# An antibody interface on a bacterio-opsin linked product

The target was a protein annotated as a bacterio-opsin linked product, from the Bacteroidota/Chlorobiota group, or possibly one domain of it. Its site combined helical surfaces with neighbouring loops and strands.

Target sequence: MVTVREHIDLSPPVDRVFDFMDAPAHQAWITPSLSDSTLLERLPNGGSRAHYVYRILGLSFSGEVRATDYVPNERIVWSMTGDLQGTLRWYFEPIDGGCHFTYAATYQVPGPTLLHPLARPLIRRYNEREVQSLLHNLEAQVTS

Starting antibody Fv: VH: DVQLQESGPSLVKPSQTLSLTCSVTGDSIRNNKLSWIRKFPGNRLEYMGYVNRDGNTYYNPSLKSRISITRDTSKNQYYLDLNSVTTEDTATYYCANLPIQYWGQGTLVTVSA VL: DIVLTQSPATLSVTPGNSVSLSCRASQSIDDVAHWYQQKSHESPRLLIKFASTLLSGIPSRFSGSGSGTDFTLSINSVETEDFGMYFCQQTYAKTLTFGGGTKLEIK

Predicted structure:
């Protein structure tokens, strides 16, 4: 398991940030390696099931994300399946002057990769940079 | 702020390759998809494709094997090559920085014998 | 490809009056529709992103609404600098598409 946790303070209120993040189609424009993000259906809990395609180091990874825990203006927890497997957790907290947004992710690393002593740190650093870029792109989108 | 400026020839002969450069200045979001869009006579806009910061590309299927979009990170420049042009490729060509959607001024390219 | 149909093609208005411009998508695009203004010999200027989010520096008389397939750009009390072309754009699909445009002109 490889984990990443990043956060950012944003000037718009929680409901604006939540509404932006709650749309799968927005994700391809803020997530550097994500080439496709398409809504498949709205779930009974109010969240989404969506198709993803990531392009990482010239390789394509596709599958689905499903909102397994969905609380409007508070959190979305995504189960990631397919070529990539893991859990994405987004938290939205009101603060004086805006919203504190947290992006936390846990990824399952394939068994052969676990045998390499440097694989976990490299995968973690790649994902950290990806999420940091996502947060900066999110800020640009919601504050302009 | 981000600024984009297209440059290249204003006249290209049929069957040749149209080559344009987009120069980007300012603190750009490095993860954006730098795109080419063209506007035909009659105000129809067509999305041509993008290249992102990692060099991954997407091309409109209508342009398929004729289009190439590349970048030079050391010069902060982006390039459009459109092969085997015809008079129907006459258009104003824009580069744009998505998702922030800053646009260049546009450059008119006429394809004529 | 997702077709965006704008109507009307031309809209004549007396300054001071309010107008609404329509953009209809051939399939649902959620809120991933954007509105541009383009005046003669200028590049497109983004006014509204994601259906309803007004960009910084755009006058508050501009507003956007809609989701799914039907989107509206409204201009409350049109001013003389507002005349020109207006385009909607979708970035829901990988192949981005634009509407055919609405020309806003003085009546």
């Amino acid at each position: 398991m490889v984990t990443v946790r990043e956060h950012i303070d944003l000037s718009p209120p929680v409901d604006r940030v939540f509404d932006f993040m709650d749309a799968p189609a927005h994700q391809a424009w803020i997530t550097p390696s994500l080439s496709d993000s398409t809504l498949l259906e709205r779930l009974p809990n109010g969240g989404s099931r969506a198709h993803y395609v990531y392009r990482i180091l010239g390789l394509s990874f596709s599958g689905e994300v499903r909102a397994t825990d969905y609380v409007p203006n508070e959190r979305i927890v995504w189960s990631m399946t397919g070529d990539l497997q893991g859990t994405l957790r987004w938290y939205f907290e009101p603060i004086d002057g805006g919203c504190h947004f947290t992006y936390a992710a846990t990824y399952q690393v394939p068994g052969p990769t676990l045998l390499h002593p440097l694989a976990r740190p490299l995968i973690r650093r790649y994902n950290e940079r990806e999420v940091q870029s996502l947060l900066h792109n999110l800020e640009a989108q919601v504050t302009s | 702020d981000v600024q984009l400026q297209e440059s290249g020839p204003s006249l290209v002969k049929p069957s040749q390759t149209l080559s344009l450069t987009c120069s980007v200045t300012g603190d750009s979001i490095r993860n954006n998809k730098l795109s080419w869009i063209r506007k035909f006579p009659g105000n129809r806009l067509e999305y041509m494709g993008y290249v992102n910061r990692d060099g991954n590309t997407y091309y409109n299927p209508s342009l398929k094997s004729r289009i190439s979009i590349t970048r030079d990170t050391s010069k902060n420049q982006y390039y459009l090559d459109l092969n085997s042009v015809t008079t129907e490729d006459t258009a104003t060509y824009y580069c744009a920085n998505l998702p922030i959607q800053y646009w260049g001024q546009g450059t008119l390219v006429t394809v004529s014998a | 490809d997702i077709v965006l149909t704008q109507s009307p093609a031309t809209l004549s208005v007396t300054p001071g009056n309010s107008v609404s411009l329509s953009c209809r998508a051939s399939q649902s695009i959620d809120d991933v529709a954007h509105w541009y203004q383009q005046k003669s010999h200028e590049s497109p200027r983004l006014l509204i992103k994601f259906a309803s989010t007004l960009l910084s520096g755009i006058p508050s008389r501009f507003s956007g609404s809609g989701s799914g397939t039907d989107f509206t750009l409204s201009i409350n009390s049109v001013e003389t600098e507002d005349f020109g072309m207006y385009f909607c754009q979708q970035t829901y699909a990988k192949t981005l598409t634009f509407g055919g445009g609405t020309k806003l002109e003085i009546k």

Numbering runs sequentially along each chain, not by an antibody scheme. The structures were computed, as was every judgment that a mutation raised, lowered or preserved binding; nothing was measured. Each mutant was built on and compared with the best design so far, called the reference.

## CDR-H1 and its neighbours

Heavy-chain K33H was predicted to bind more weakly than the starting design. The lysine had hydrogen-bonded to the backbone of target Ala28, and the mutant could not be placed with confidence. Histidine, shorter and usually uncharged, may have been unable to reach that backbone.

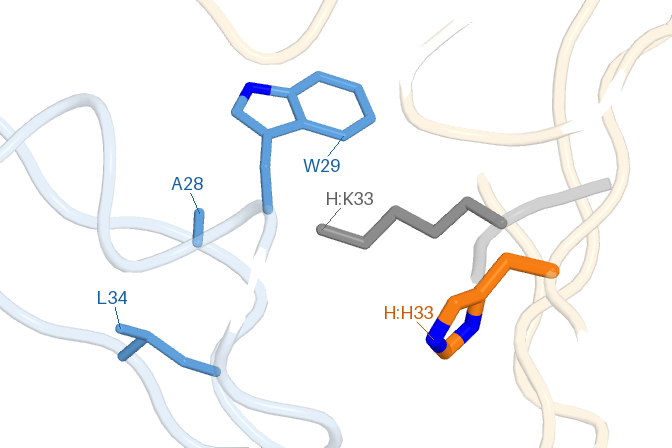
Heavy-chain K33H is overlaid on the reference pose near target Ala28, Trp29 and Leu34, with the old side chain gray, the new one orange and target residues blue. Throughout, dashed lines are the polar contacts of just the one model drawn; the description keeps to bonds found in a majority of the models.

Heavy-chain I29V/N56R was less likely to bind, by the model. Heavy-chain Ile29 had made no consistent target contact, while Asn56 had grazed target Arg55. No reliable pose emerged. An arginine facing another arginine suggested repulsion, though the valine could also have disturbed its loop.

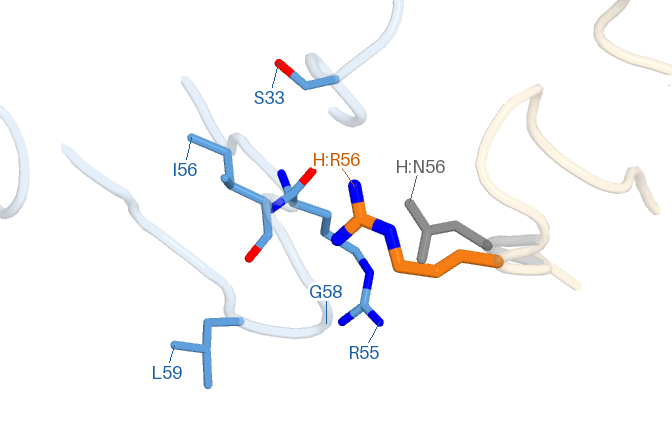
Heavy-chain N56R is overlaid on the reference pose near target Arg55, Ile56 and Gly58.

Heavy-chain N31R with light-chain V32L/L96F also weakened predicted binding. Heavy-chain Asn31 had hydrogen-bonded to target Ser133; light-chain Val32 had brushed target Ala25 and His26, and light-chain Leu96 had lacked a stable contact. All three side chains grew, but without a dependable pose, crowding remained a guess. The starting design stayed the reference.

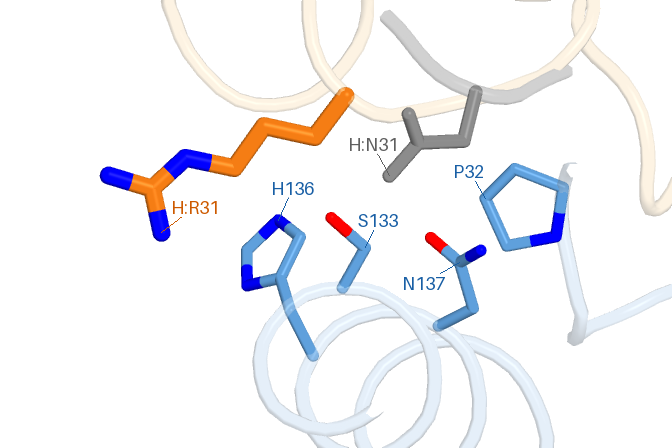
Heavy-chain N31R is shown with target Pro32, Ser133 and Asn137.

## The Leu39 edge and the surface around Trp29

Light-chain D30E was predicted to bind more tightly and became the reference. The aspartate had scarcely reached target Leu39, whereas glutamate rested against it. The extra methylene probably supplied reach and a little nonpolar surface without changing the charge. Elsewhere, heavy-chain Asn56 settled against target Arg55.

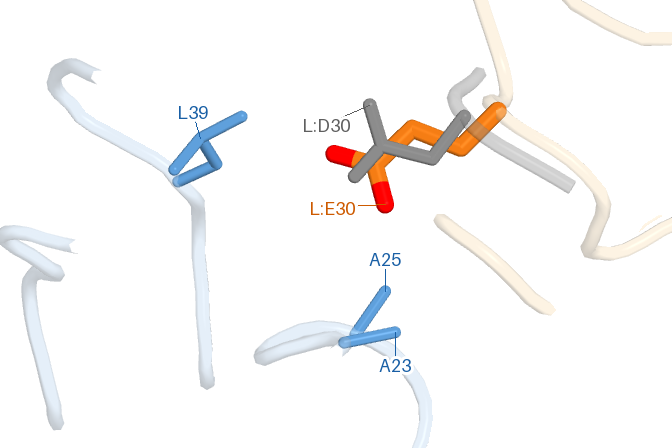
Light-chain D30E is shown with target Ala23, Ala25 and Leu39.

Heavy-chain R53Y/P99F with light-chain T91G was more likely to bind, by the model, and was carried forward. Heavy-chain Arg53 had formed a salt bridge with target Glu130 but sat near the like charge of target Arg129. Tyrosine removed that conflict, hydrogen-bonded to Glu130 and lay against target Pro32. Heavy-chain Phe99 kept the proline's contacts with target Trp29 and Gln141 and added Asn137.

Light-chain Gly91 traded the threonine's packing on target Trp29 for a backbone hydrogen bond to it, perhaps by making room. New packing also joined heavy-chain Lys33 to target Pro32, and light-chain Asp31 and Val32 to target His26 and Trp29, respectively. No single mutation could be credited.

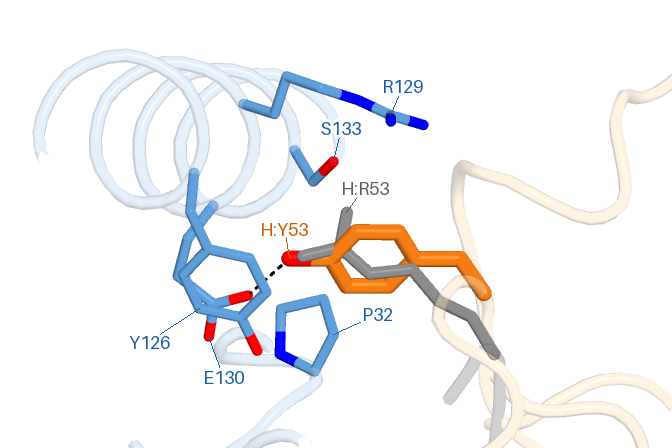
Heavy-chain R53Y is shown with target Pro32, Arg129 and Glu130.

Combining heavy-chain D54M with light-chain S56H/G91K made binding far less likely, by the model, and left the pose uncertain. Methionine could not reproduce the hydrogen bond from heavy-chain Asp54 to target Tyr126, and lysine may have crowded target Trp29 where the glycine backbone had bonded. Light-chain Ser56 had only skimmed target Ser144.

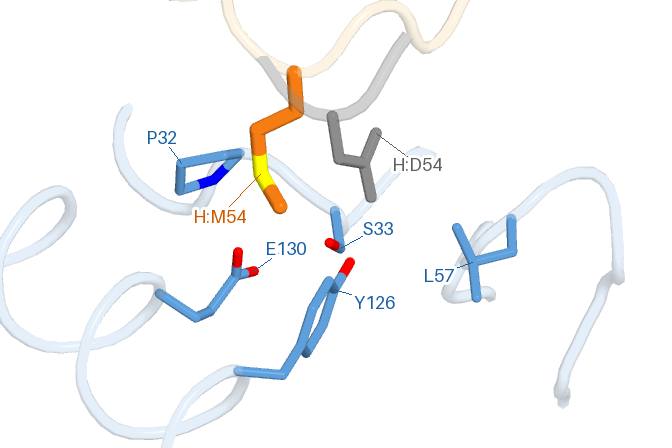
Heavy-chain D54M is shown with target Leu57, Tyr126 and Glu130.

## The aromatic patch facing CDR-L2

Light-chain F50L was predicted to bind much more weakly. The phenylalanine had touched three target rings, Phe20, His26 and Trp29. Leucine retained the first two but lost Trp29, suggesting that hydrophobicity alone was insufficient and that a broad, flat side chain was needed to span the patch.

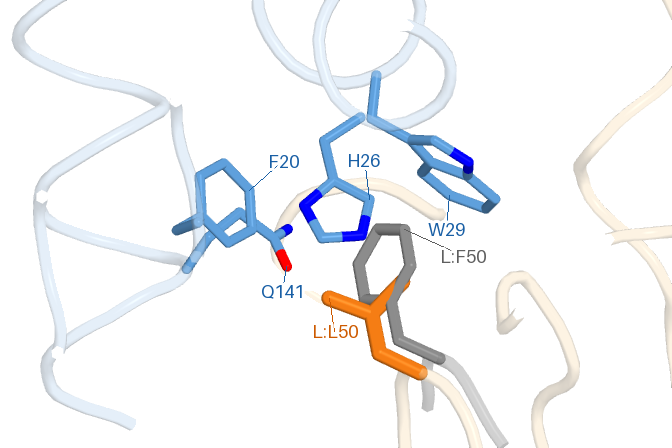
Light-chain F50L is shown with target Phe20, His26 and Trp29.

With light-chain F50Y, predicted binding again fell sharply, and Phe50 was retained. Tyrosine added only a hydroxyl to the ring that had spanned those three target residues, yet no trustworthy pose was found. The patch may have offered that hydroxyl neither space nor a hydrogen-bond partner.

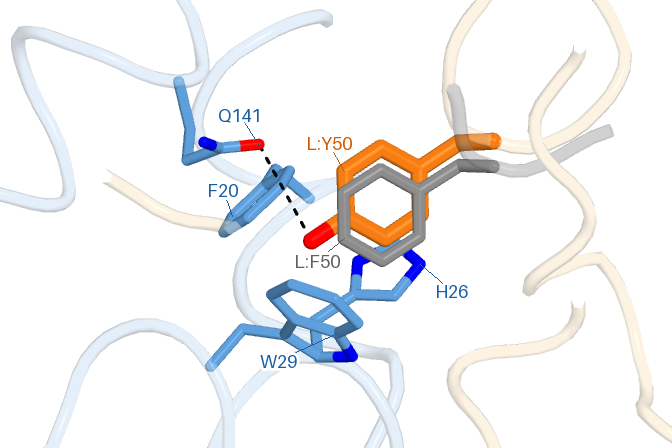
Light-chain F50Y is shown with target Phe20, His26 and Trp29.

## Contacts across the heavy and light chains

Heavy-chain N56Q with light-chain D31L/S56N was far less likely to bind, by the model. In the reference, heavy-chain Asn56 hydrogen-bonded to the backbone of target Arg55 and Gly58, and light-chain Asp31 both bonded to and leaned on target His26. Glutamine changed the reach of the first, and leucine removed the polar group of the second. Light-chain Ser56 had been marginal. The pose was unresolved, and the effects could not be separated.

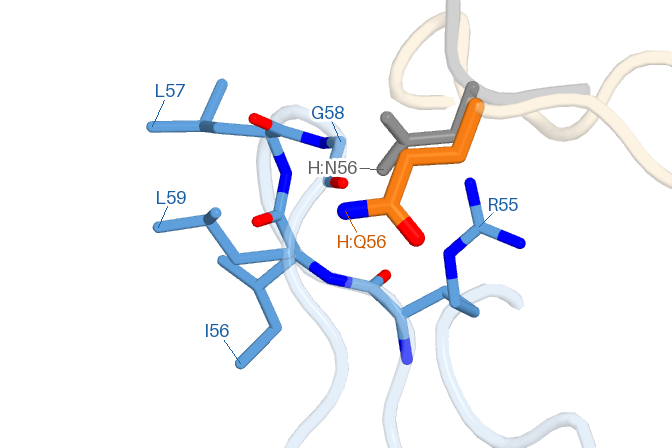
Heavy-chain N56Q is overlaid on the reference pose near target Arg55, Leu57 and Gly58.

A large drop in predicted binding followed heavy-chain Y53K/L98F/F99L, which yielded no credible pose. Replacing Tyr53 gave up a ring against target Pro32 and returned a positive charge near target Arg129. Replacing Phe99 shrank the side chain covering target Trp29, Asn137 and Gln141. Heavy-chain Leu98 had only grazed Trp29, and the part played by its replacement was unknown.

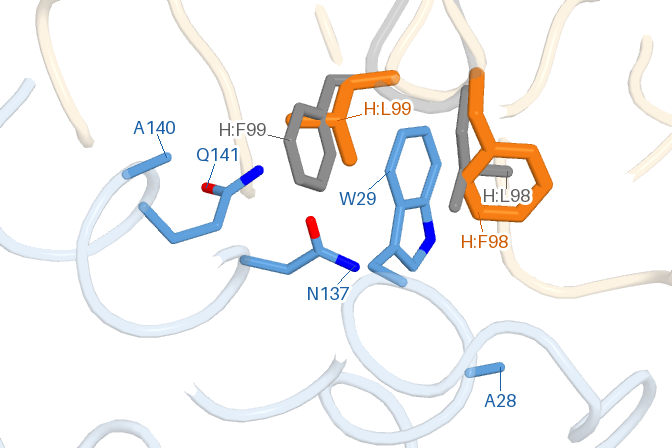
Heavy-chain F99L and L98F are overlaid on the reference pose near target Trp29, Asn137 and Gln141.

Heavy-chain N56R, this time alone, was predicted to bind far more weakly. Asparagine's hydrogen bonds to the backbone of target Arg55 and Gly58 gave way to an uncertain pose. This isolated the arginine as unfavorable, plausibly because it brought bulk and positive charge beside target Arg55.

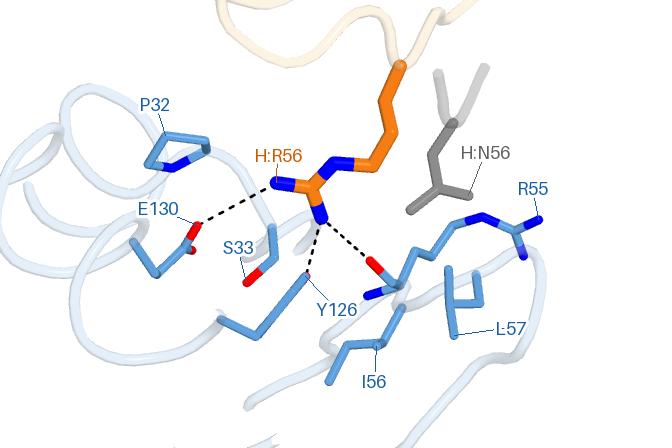
Heavy-chain N56R is shown with target Arg55, Ile56 and Leu57.

Light-chain K49Y made binding much less likely, by the model. This framework lysine had hydrogen-bonded to target Gln141, including its backbone, and to Ser144. The mutant had no well-defined pose. A rigid ring probably could not stand in for a flexible amine among several acceptors at the end of a helix.

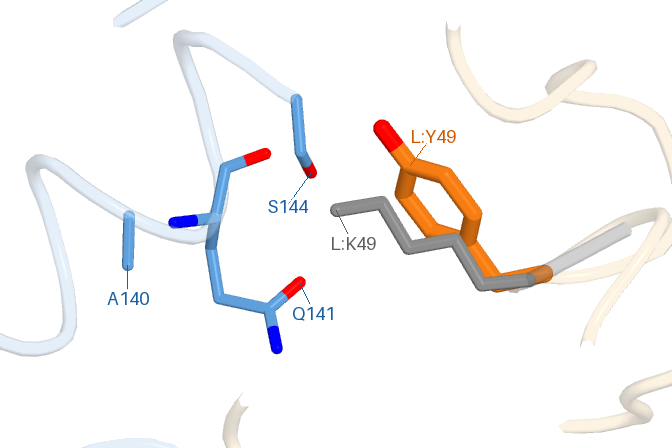
Light-chain K49Y is overlaid on the reference pose near target Ala140, Gln141 and Ser144.

## The Pro32 loop and the surfaces beside it

Heavy-chain K33R/Y50R left predicted binding about the same, so the reference stood. Heavy-chain Lys33 had by then been bonding to the backbone of target Pro32 and Leu34 and resting on Pro32; arginine kept only the Pro32 hydrogen bond. Heavy-chain Tyr50 had brushed target Ser35, and its replacement made no lasting contact. Set beside K33H, this suggested that position 33 suited a long, positively charged donor.

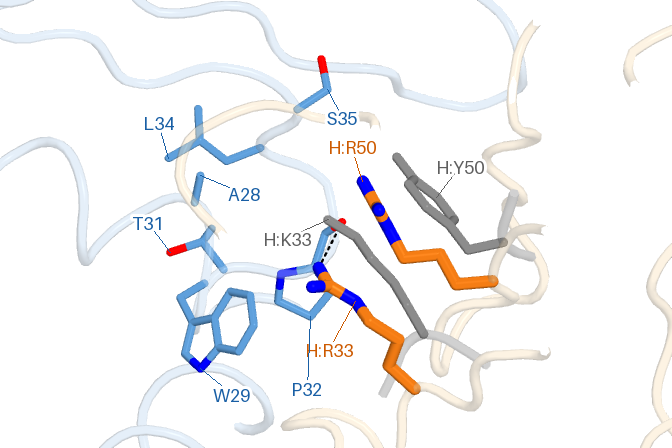
Heavy-chain K33R and Y50R are shown with target Pro32, Leu34 and Ser35.

Heavy-chain N52F/L98W with light-chain E30W was predicted to bind much more weakly. All three original residues had made only glancing contacts in this reference: heavy-chain Asn52 with target Pro32, heavy-chain Leu98 with target Trp29, and light-chain Glu30 with target Ala25 and Leu39. Three large rings may have overfilled the available space, but no convincing pose showed where.

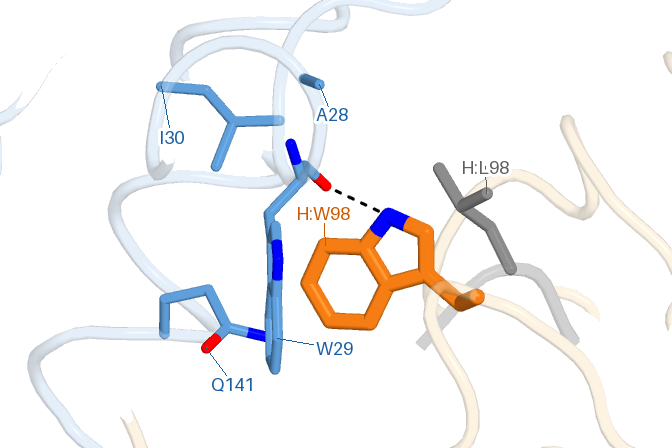
Heavy-chain L98W is shown with target Trp29, Ile30 and Gln141.

For heavy-chain Y53F with light-chain G91R, the model found binding far less likely and offered no secure pose. Phenylalanine kept the ring that had met target Pro32 but lacked a hydroxyl for target Glu130. Arginine put a long side chain where glycine had approached target Trp29. Either could have explained the loss.

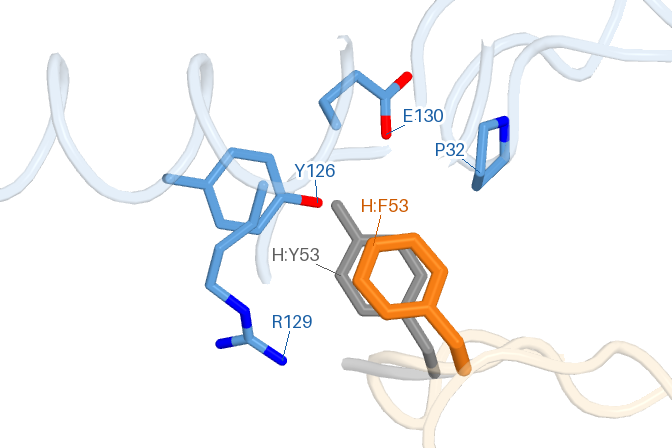
Heavy-chain Y53F is shown with target Pro32, Arg129 and Glu130.

Heavy-chain N56D/L98F was predicted to bind far more tightly and became the reference. Aspartate exchanged the asparagine's backbone hydrogen bonds for packing and a salt bridge with target Arg55, consistent with the poor showing of arginine here. Heavy-chain Phe98 spread across target Trp29, Ile30, Thr31 and Pro32, where leucine had barely met Trp29.

Nearby, the backbone of heavy-chain Asn31 bonded to target Ser133, heavy-chain Asn52 packed against target Pro32, and heavy-chain Asp54 bonded to the backbone of target Leu57. Neither mutation was tested alone. L98F had also appeared in the unfavorable Y53K/L98F/F99L mutant, a reminder that a combination's outcome need not describe each member.

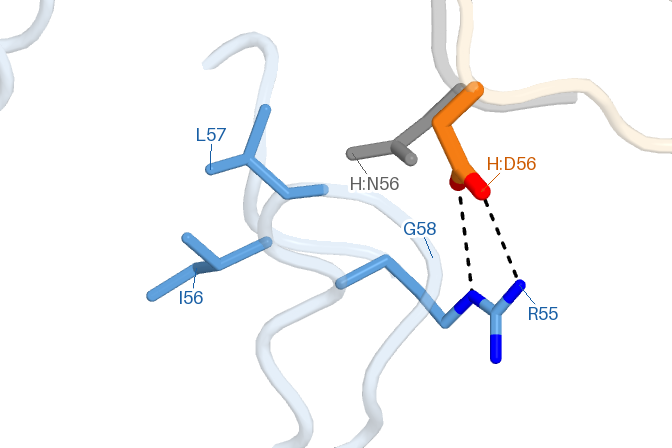
Heavy-chain N56D is shown with target Arg55, Ile56 and Gly58.

## The whole interface

The best design carried heavy-chain R53Y/N56D/L98F/P99F and light-chain D30E/T91G. It had a confidently modelled interface and was predicted to bind far more tightly than the start.

Final sequence: VH: DVQLQESGPSLVKPSQTLSLTCSVTGDSIRNNKLSWIRKFPGNRLEYMGYVNYDGDTYYNPSLKSRISITRDTSKNQYYLDLNSVTTEDTATYYCANFFIQYWGQGTLVTVSA VL: DIVLTQSPATLSVTPGNSVSLSCRASQSIEDVAHWYQQKSHESPRLLIKFASTLLSGIPSRFSGSGSGTDFTLSINSVETEDFGMYFCQQGYAKTLTFGGGTKLEIK

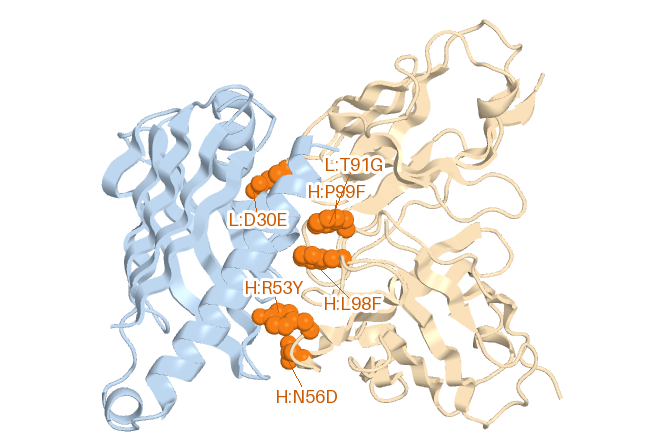
The final complex shows the target in pale blue, the antibody in pale orange and side chains that differ from the start as orange spheres.

The predictions favored aromatic cover for the target surface around Trp29 and Pro32: phenylalanine at light-chain 50 and heavy-chain 98 and 99, and tyrosine at heavy-chain 53, whose hydroxyl reached target Glu130. Glycine at light-chain 91 accompanied this arrangement.

Around that centre, they favored matched polar partners: heavy-chain Asp56 for target Arg55, heavy-chain Asp54 for target Tyr126 and the Leu57 backbone, and lysine or arginine at heavy-chain 33 for the Pro32 backbone. Light-chain Asp31 served target His26, and light-chain Lys49 served target Gln141 and Ser144. Glutamate was preferred to aspartate at light-chain 30, although its Leu39 packing did not persist.

The clearest mutations to avoid, each disfavored by the model on its own, were heavy-chain K33H and N56R and light-chain K49Y, F50L and F50Y. Long, basic side chains at light-chain 91 and tryptophan at heavy-chain 98 or light-chain 30 were also suspect, but only on the evidence of combinations.